Side-chain recognition between a nanobody and BUB3.3

The starting design was a 121-residue nanobody modelled against the mitotic checkpoint protein BUB3.3 of Arabidopsis thaliana.

Target sequence: MSGDRLEFENPIEDAVSRLRFSPQSNNLLVASWDSYLRLYDVESSSLSLELNSQAALLDCCFENESTSFTSGSDGFIRRYDLNAGTVDTIGRHDDISTSIVYSYEKGEVISTGFDEKIKFWDTRQRESLVFSTDAGGAVGCVTVSGNNLVVCVDASMHIYDLRNLDEAFQSYASQVEVPIRCITSVPYSRGYAVGSVDGRVAVDFPNTSCSSEIKYSFRCHPKSRNGRLDGVCINAIEFSPCGSGTFVTGDNEGYVISWNAKSRRRLNELPRYSNSIASLAFDHTGELLAIASSHTYQDAKEKEEAPQVFIHRL

Starting nanobody: QVQLQESGGGLVQPGGSLRLSCAASGGTFSSYAMSWVRQAPGEGREWVSSISYAGRITFYADSVKGRFTIARDNVKNTLYLLMDSLKSDDTAVYYCAKHKYGTPSARFDHWGQGTQVTVSS

The predicted pose of the binder on its target:
């Protein structure tokens, strides 16, 4: 077992959906299906707060050190005051809200969901909902980088220019050609890395003019450990912030594998975790990797042992 | 406490149609996802169809796609399964099941008692 296990005052009672480090500190958000948002100070190894709500939390994000947001299985978008320890509802989708991210370029929260909407929230306004547009399908995952928002619908990336949201999105078919489960931006380029339900990773460079930015894809495992011929679902993909090209994948068999996107090499594999890897997060320095060993509800035969969160030092 | 009661089963000829209903009480029906699951004699339970809490997203097993339609009425607290082009292989006890949360990816936590559908010539 790799890394230090985090301890919580209220044990995690259902799946962990998302881990997020603060962009400025070693504060870690833990969103769970048990309806708690938890804030853990990794530097002091202490739980800072646990805030309950009424639905499974499916994603979370930081705005800053004092404010965060969640999306939920009831469609509500919730804002958390991390200093006061309070939660309120700022709006909702008409169905499940699966993803939530913060755009520092726009100063806005962006949420997506199964109502096929992308909603933009600005809590500095009297009415928090400031814009809504069509996603072109049920949204599976989302990333934001600079002025680009990428929304994944099945095997397609729908790319929005945040400077001109009135125009139609650009549709880009992923190399994986099966549903995209997770996406992250490549920190040193305008590229994106995606993980698929069948165990593939693709690194794509939509609209690149740089000849060195050549798209590629590969399979994380040569075959399934369950006797299946198909690959194992990639639940999480995250880049180290340090610019070396290091990224990590986490899958439904409990493997955390590191890769280098520039050299295209497999670097390291951690000892297998007991549950699926539901989420991964680097701290802002790249020195810490947070790992959620948790069922994901993607496969009915998935092991559902007690969810755990680990901090692995790099 | 949530209670679920199915109705609308019966005997039908191959190619016929049936509409199953599942009345929900004892909770907030509009807050949770619902599914239909069937069990043929001597077999395990087979998932048939699911619907999100708001009813905007539906899922179907390959064996029933194009023939079955799941729907919900959150005003009447009722789940439906419209079954068309029935085959002998559709003979089973049909159960409605409640998911713990608004998404059908969550675990089931309540079941109805089932209604028998028999397709025979």
């Amino acid at each position: 077992m790799s890394g230090d296990r985090l301890e919580f005052e209220n044990p995690i009672e259902d799946a962990v959906s998302r881990l997020r480090f603060s962009p400025q500190s070693n504060n870690l958000l833990v969103a769970s299906w048990d309806s708690y948002l938890r804030l853990y100070d990794v530097e002091s190894s202490s739980l800072s707060l646990e805030l309950n709500s009424q639905a499974a939390l499916l994603d979370c994000c930081f705005e800053n050190e004092s404010t965060s947001f969640t999306s939920g299985s009831d469609g509500f978008i919730r804002r958390y005051d991390l200093n006061a320890g309070t939660v309120d509802t700022i709006g909702r989708h008409d169905d499940i809200s699966t993803s939530i991210v913060y755009s520092y370029e726009k100063g806005e929260v962006i949420s997506t969901g199964f109502d096929e909407k992308i909603k933009f929230w600005d809590t500095r306004q009297r009415e928090s909902l400031v814009f809504s547009t069509d996603a072109g399908g049920a949204v599976g995952c989302v990333t934001v980088s600079g002025n680009n928002l990428v929304v994944c619908v099945d095997a397609s990336m729908h790319i929005y220019d945040l400077r001109n949201l009135d125009e139609a999105f650009q549709s880009y078919a992923s190399q994986v050609e099966v549903p995209i489960r997770c996406i992250t931006s490549v920190p040193y380029s305008r590229g994106y890395a995606v993980g698929s339900v069948d165990g593939r990773v693709a690194v794509d460079f939509p609209n690149t003019s740089c000849s060195s930015e050549i798209k590629y894809s590969f399979r994380c495992h040569p075959k399934s450990r369950n006797g299946r011929l198909d690959g194992v679902c990639i639940n999480a993909i995250e880049f180290s912030p340090c610019g070396s090209g290091t990224f990590v994948t986490g899958d439904n068999e409990g493997y955390v594998i590191s890769w280098n996107a520039k050299s295209r090499r497999r670097l390291n594999e951690l000892p297998r975790y007991s549950n699926s890897i539901a989420s991964l997060a680097f701290d802002h320095t790249g020195e810490l990797l947070a790992i959620a060993s948790s069922h994901t509800y993607q496969d009915a035969k998935e092991k559902e042992e007690a969810p755990q969160v680990f901090i692995h030092r790099l | 406490q949530v209670q679920l009661q199915e109705s609308g089963g019966g005997l039908v000829q191959p190619g016929g149609s049936l509409r199953l209903s599942c009345a929900a009480s004892g909770g907030t029906f509009s807050s949770y996802a619902m599914s239909w699951v069937r069990q043929a004699p001597g077999e395990g339970r087979e998932w048939v169809s699911s619907i999100s809490y708001a009813g905007r997203i539906t899922f179907y097993a390959d064996s029933v796609k194009g023939r079955f339609t799941i729907a919900r009425d959150n005003v009447k607290n009722t789940l439906y399964l419209l079954m068309d082009s029935l085959k002998s292989d559709d003979t089973a006890v049909y159960y409605c099941a409640k998911h713990k949360y608004g998404t059908p990816s969550a675990r089931f936590d309540h079941w109805g008692q089932g209604t028998q559908v028999t397709v025979s010539s």

The nanobody rested two loops, CDR2 and CDR3, on a surface rich in acidic and aromatic residues. In CDR2, Ser52, Tyr53, Ala54 and Arg56 gathered around the target's Asp95, while Ile57 lay against its Phe114. In CDR3, Tyr101 and Thr103 met the target's Trp33, and Lys100 and Arg107 paired with its Asp14. Numbering runs sequentially along each chain and follows no antibody scheme. All structures and outcomes were computed, and none was measured in an assay. Each variant was compared with the template, the best design up to that point.

Relative to the starting template, Y53E was predicted to strongly disfavor complex formation. Tyr53 had hydrogen-bonded to the backbone of the target's Asp74 and Asp95 and lain against both, as well as Ile96. The glutamate variant could not be placed reliably. Plausibly it suffered both from losing the ring and from bringing a negative charge among aspartates.

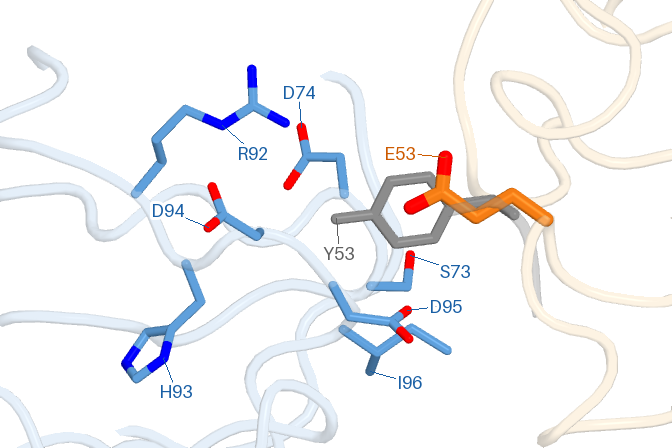
The Y53E swap near target Asp74, Asp95 and Ile96, with the old side chain gray, the new one orange and target residues blue. The close-ups each come from a single predicted structure, whose polar contacts are dashed; the text goes by what most predictions agree on, which may be fewer bonds.

Y53H appeared probably detrimental to predicted binding. Histidine retained an aromatic ring, but the model settled on no dependable arrangement of the complex. The smaller ring may have been unable to span tyrosine's contacts with target Asp74, Asp95 and Ile96.

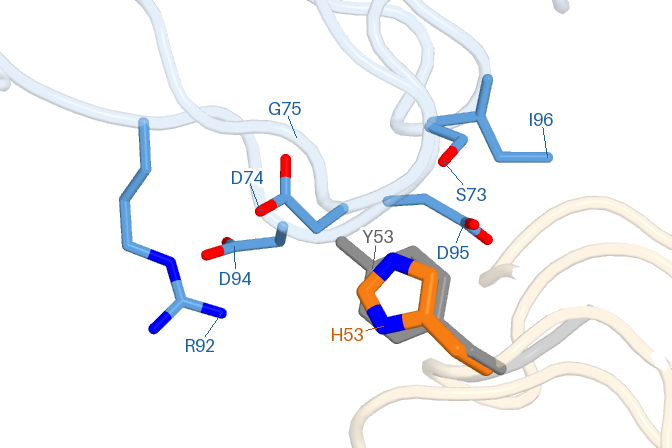
The Y53H swap near target Asp74, Asp95 and Ile96.

Engineered into the template, Y53W tightened binding in the model. Tryptophan exchanged tyrosine's hydrogen bonds for bonds to the target's Ser73 backbone and Asp95, and it lay against Asp74, Arg92, Asp94 and Asp95. The indole, a broad ring system with an NH donor, apparently suited this polar patch. This variant became the template.

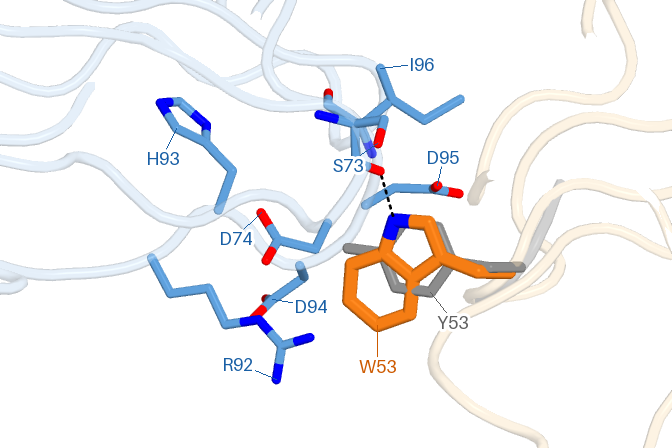
The Y53W swap among target Ser73, Asp74, Arg92, Asp94 and Asp95.

Against the new template, G55K was predicted to disfavor the complex heavily. Gly55 had only grazed the target's Asp95, and the lysine variant yielded no trustworthy structure, so contacts did not explain the loss. Glycine permits backbone angles that other residues resist, and the CDR2 turn may have needed that freedom.

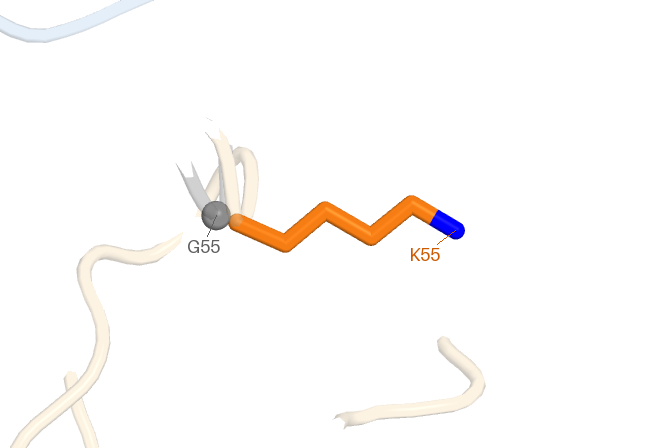
The G55K swap, with no target residue close enough to be drawn.

R107Y appeared highly detrimental to computed binding. Arg107 in CDR3 had formed salt bridges with the target's Asp14 and Glu304 and a hydrogen bond with its Tyr297. With tyrosine, the nanobody's placement became uncertain. A neutral ring could not replace the charge pairing, which was the likely cost.

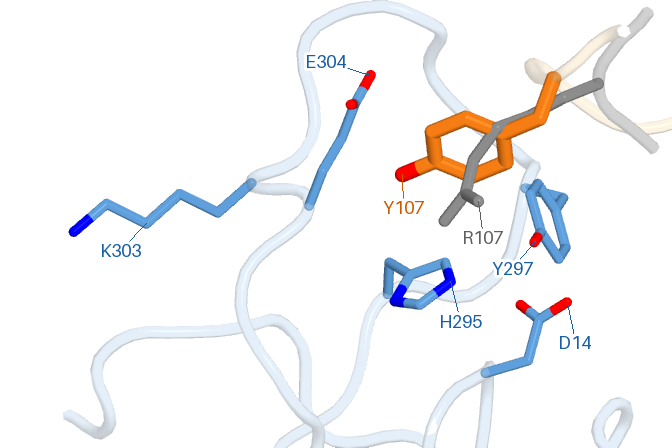
The R107Y swap near target Asp14, Tyr297 and Glu304.

Introduced into the template, A54Y greatly loosened predicted binding. The methyl group of Ala54 had sat directly against the target's Asp95, and no convincing complex emerged with tyrosine in its place. There was probably too little room for a large ring.

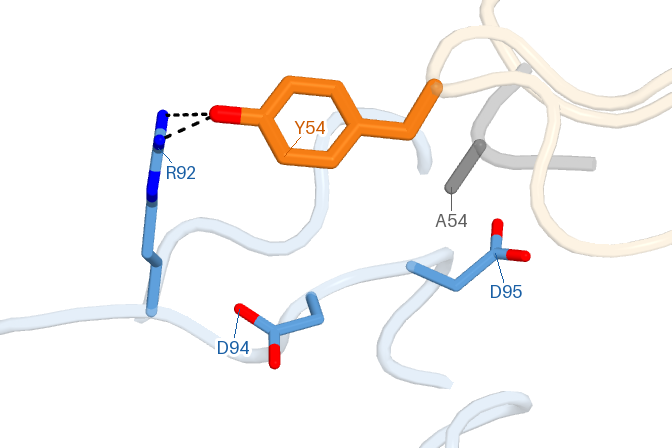
The A54Y swap near target Arg92, Asp94 and Asp95.

Relative to the template, A54S seemed to favor the modelled complex slightly. Serine kept alanine's contact with target Asp95 and added hydrogen bonds to that residue and to the backbone of Asp94. A hydroxyl thus offered a donor for little extra bulk. The nanobody's Arg56 lost its own hold on Asp95, perhaps offsetting part of the gain. The swap was carried forward with Y53W.

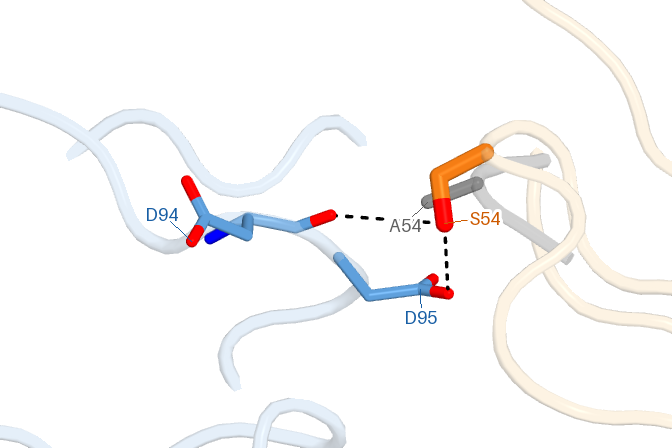
The A54S swap beside target Asp94 and Asp95.

Y101F appeared detrimental to predicted binding. Tyr101 had hydrogen-bonded to the target's Asp14 and Trp33 backbone while touching both residues and Ala56. Phenylalanine, lacking the hydroxyl, touched only Ala55 and Ala56. Elsewhere, the nanobody's Lys100 lost its salt bridge to Asp14 and its Ser54 lost the bond to Asp94, although Arg56 and Ser105 gained contacts. The hydroxyl seemed to help anchor CDR3.

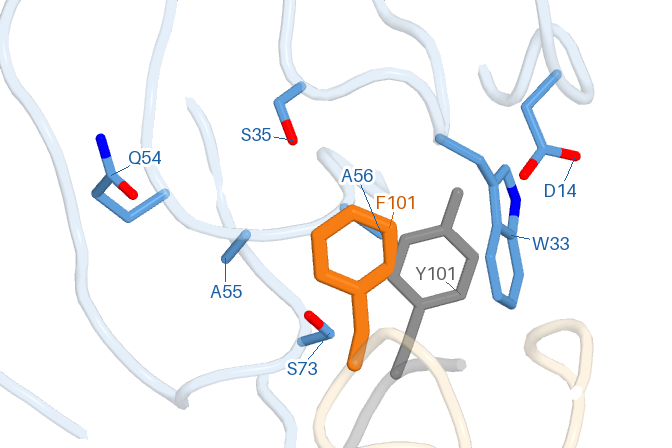
The Y101F swap near target Asp14, Trp33, Ala55 and Ala56.

Built into the template, S105I weakened computed binding. Ser105 in CDR3 had scarcely reached the target's Trp33 and Tyr297, whereas isoleucine rested on both. The nanobody's Arg107 also gained a salt bridge to target Asp14 and a hydrogen bond to His295. These contacts did not explain the decline, a reminder that a fuller interface need not rank higher.

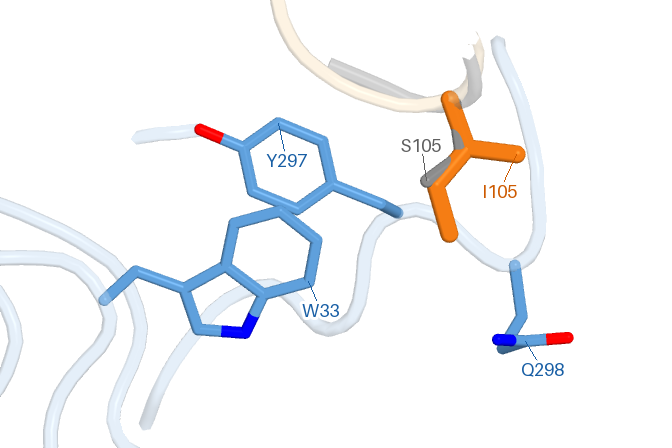
The S105I swap near target Trp33 and Tyr297.

Compared with the template, T103Y was predicted to disfavor complex formation sharply. Thr103 in CDR3 had nestled against the target's Trp33 and Ile96. The tyrosine variant had no well-defined position on the target, suggesting that its long, rigid side chain exceeded the available space.

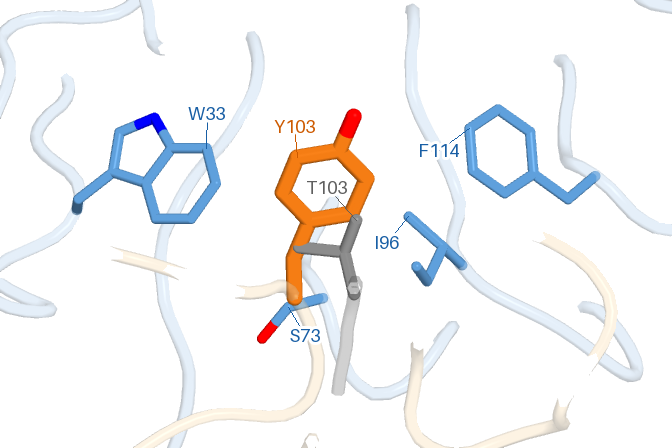
The T103Y swap near target Trp33, Ser73, Ile96 and Phe114.

T103I appeared highly beneficial to predicted binding. Isoleucine kept the contact with target Trp33 and touched Ser73 instead of Ile96. Branched like threonine but nonpolar, it plausibly matched the tryptophan surface better without tyrosine's bulk. CDR2 adjusted too: Trp53 traded target Arg92 for Ile96, Ser54 traded its bond to Asp94 for one from its own backbone to Asp95, and Ile57 reached target Glu116. In CDR3, Tyr101 lost its bond to the Trp33 backbone. The swap joined Y53W/A54S in the template.

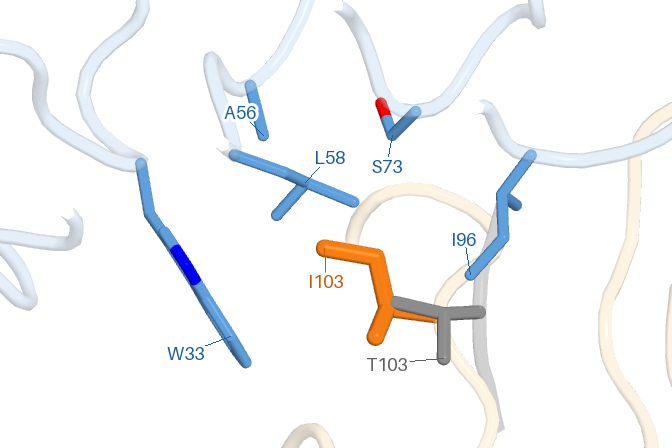
The T103I swap near target Trp33, Ser73 and Ile96.

Engineered into this template, the reversion W53Y loosened modelled binding. Tyrosine hydrogen-bonded to the backbone of target Ser73, Asp74 and Ile96, but gave up tryptophan's packing against Asp74 and Asp94 and its bond to Asp95. As in the earlier comparison, broad coverage by the ring seemed to matter more than additional backbone bonds.

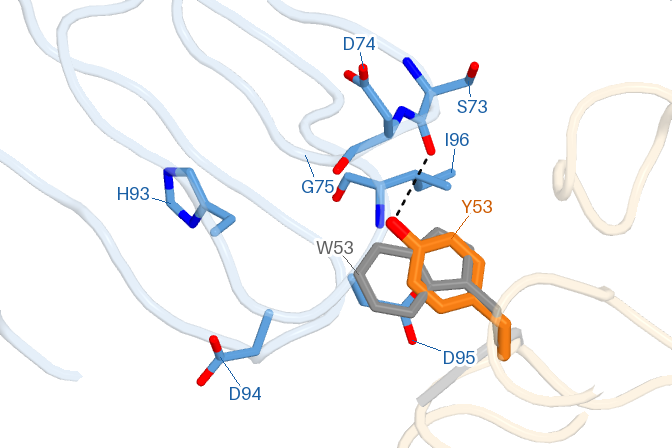
The W53Y swap among target Ser73, Asp74, Asp94, Asp95 and Ile96.

Relative to the template, I57F was predicted to disfavor the complex. Phenylalanine met the same target residues as isoleucine, namely Phe114, Glu116 and Ala138. However, the nanobody's Phe59 and Pro104 both lost contact with Phe114, and target Ile96 now touched Ile103 instead of Trp53. The larger side chain may have displaced its neighbors without reaching anything new.

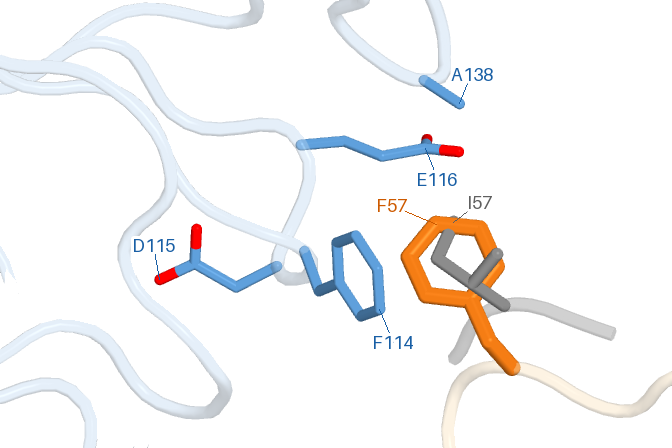
The I57F swap near target Phe114, Glu116 and Ala138.

F59V appeared inconsequential for predicted binding. Phe59 in CDR2 had leaned on the target's Phe114, while valine found no consistent partner. The nanobody's Ser52, Arg56 and Ile103 gained contacts as Ile57 and Arg107 shed some, and these shifts may have balanced out. The template was left unchanged.

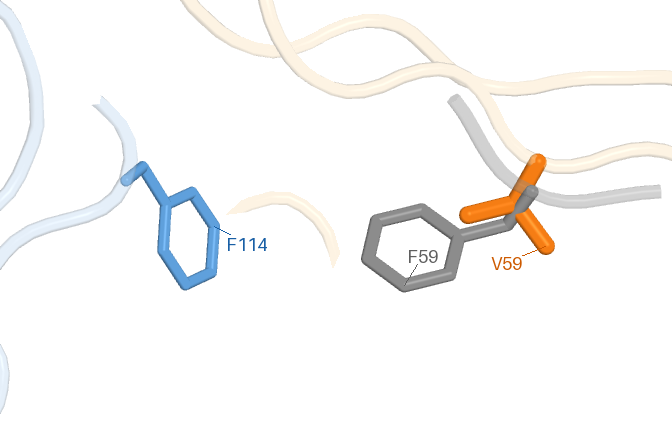
The F59V swap beside target Phe114.

The best design of the series carried Y53W/A54S/T103I. It ranked far above the start, and its interface was predicted with confidence.

Final nanobody: QVQLQESGGGLVQPGGSLRLSCAASGGTFSSYAMSWVRQAPGEGREWVSSISWSGRITFYADSVKGRFTIARDNVKNTLYLLMDSLKSDDTAVYYCAKHKYGIPSARFDHWGQGTQVTVSS

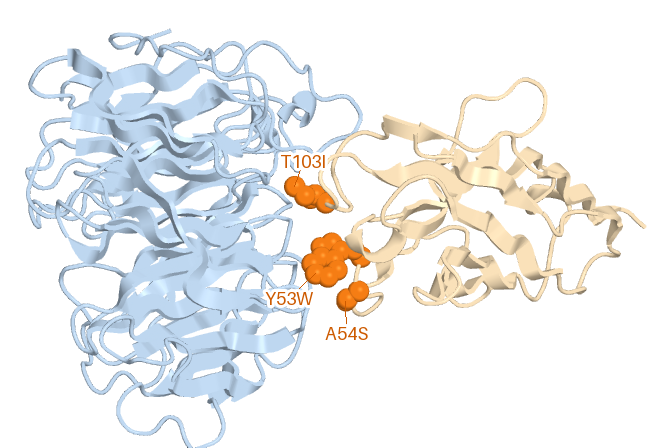
The whole final complex, with the target pale blue, the nanobody pale orange and the side chains changed by Y53W/A54S/T103I as orange spheres.

In CDR2, the predictions favored hydrogen-bond donors around the target's Asp95: a broad tryptophan at position 53 and, by a slight margin, a small serine at 54, followed by glycine at 55. Against target Phe114, isoleucine was preferred at 57, while the ring at 59 seemed dispensable. In CDR3, they favored tyrosine at 101 with its hydroxyl on target Asp14, a compact nonpolar isoleucine at 103 against Trp33, and arginine at 107 beside Glu304. They argued against an acid at 53, lysine at 55, isoleucine at 105, removal of the hydroxyl at 101, and the aromatic rings tried at 54, 57, 103 and 107.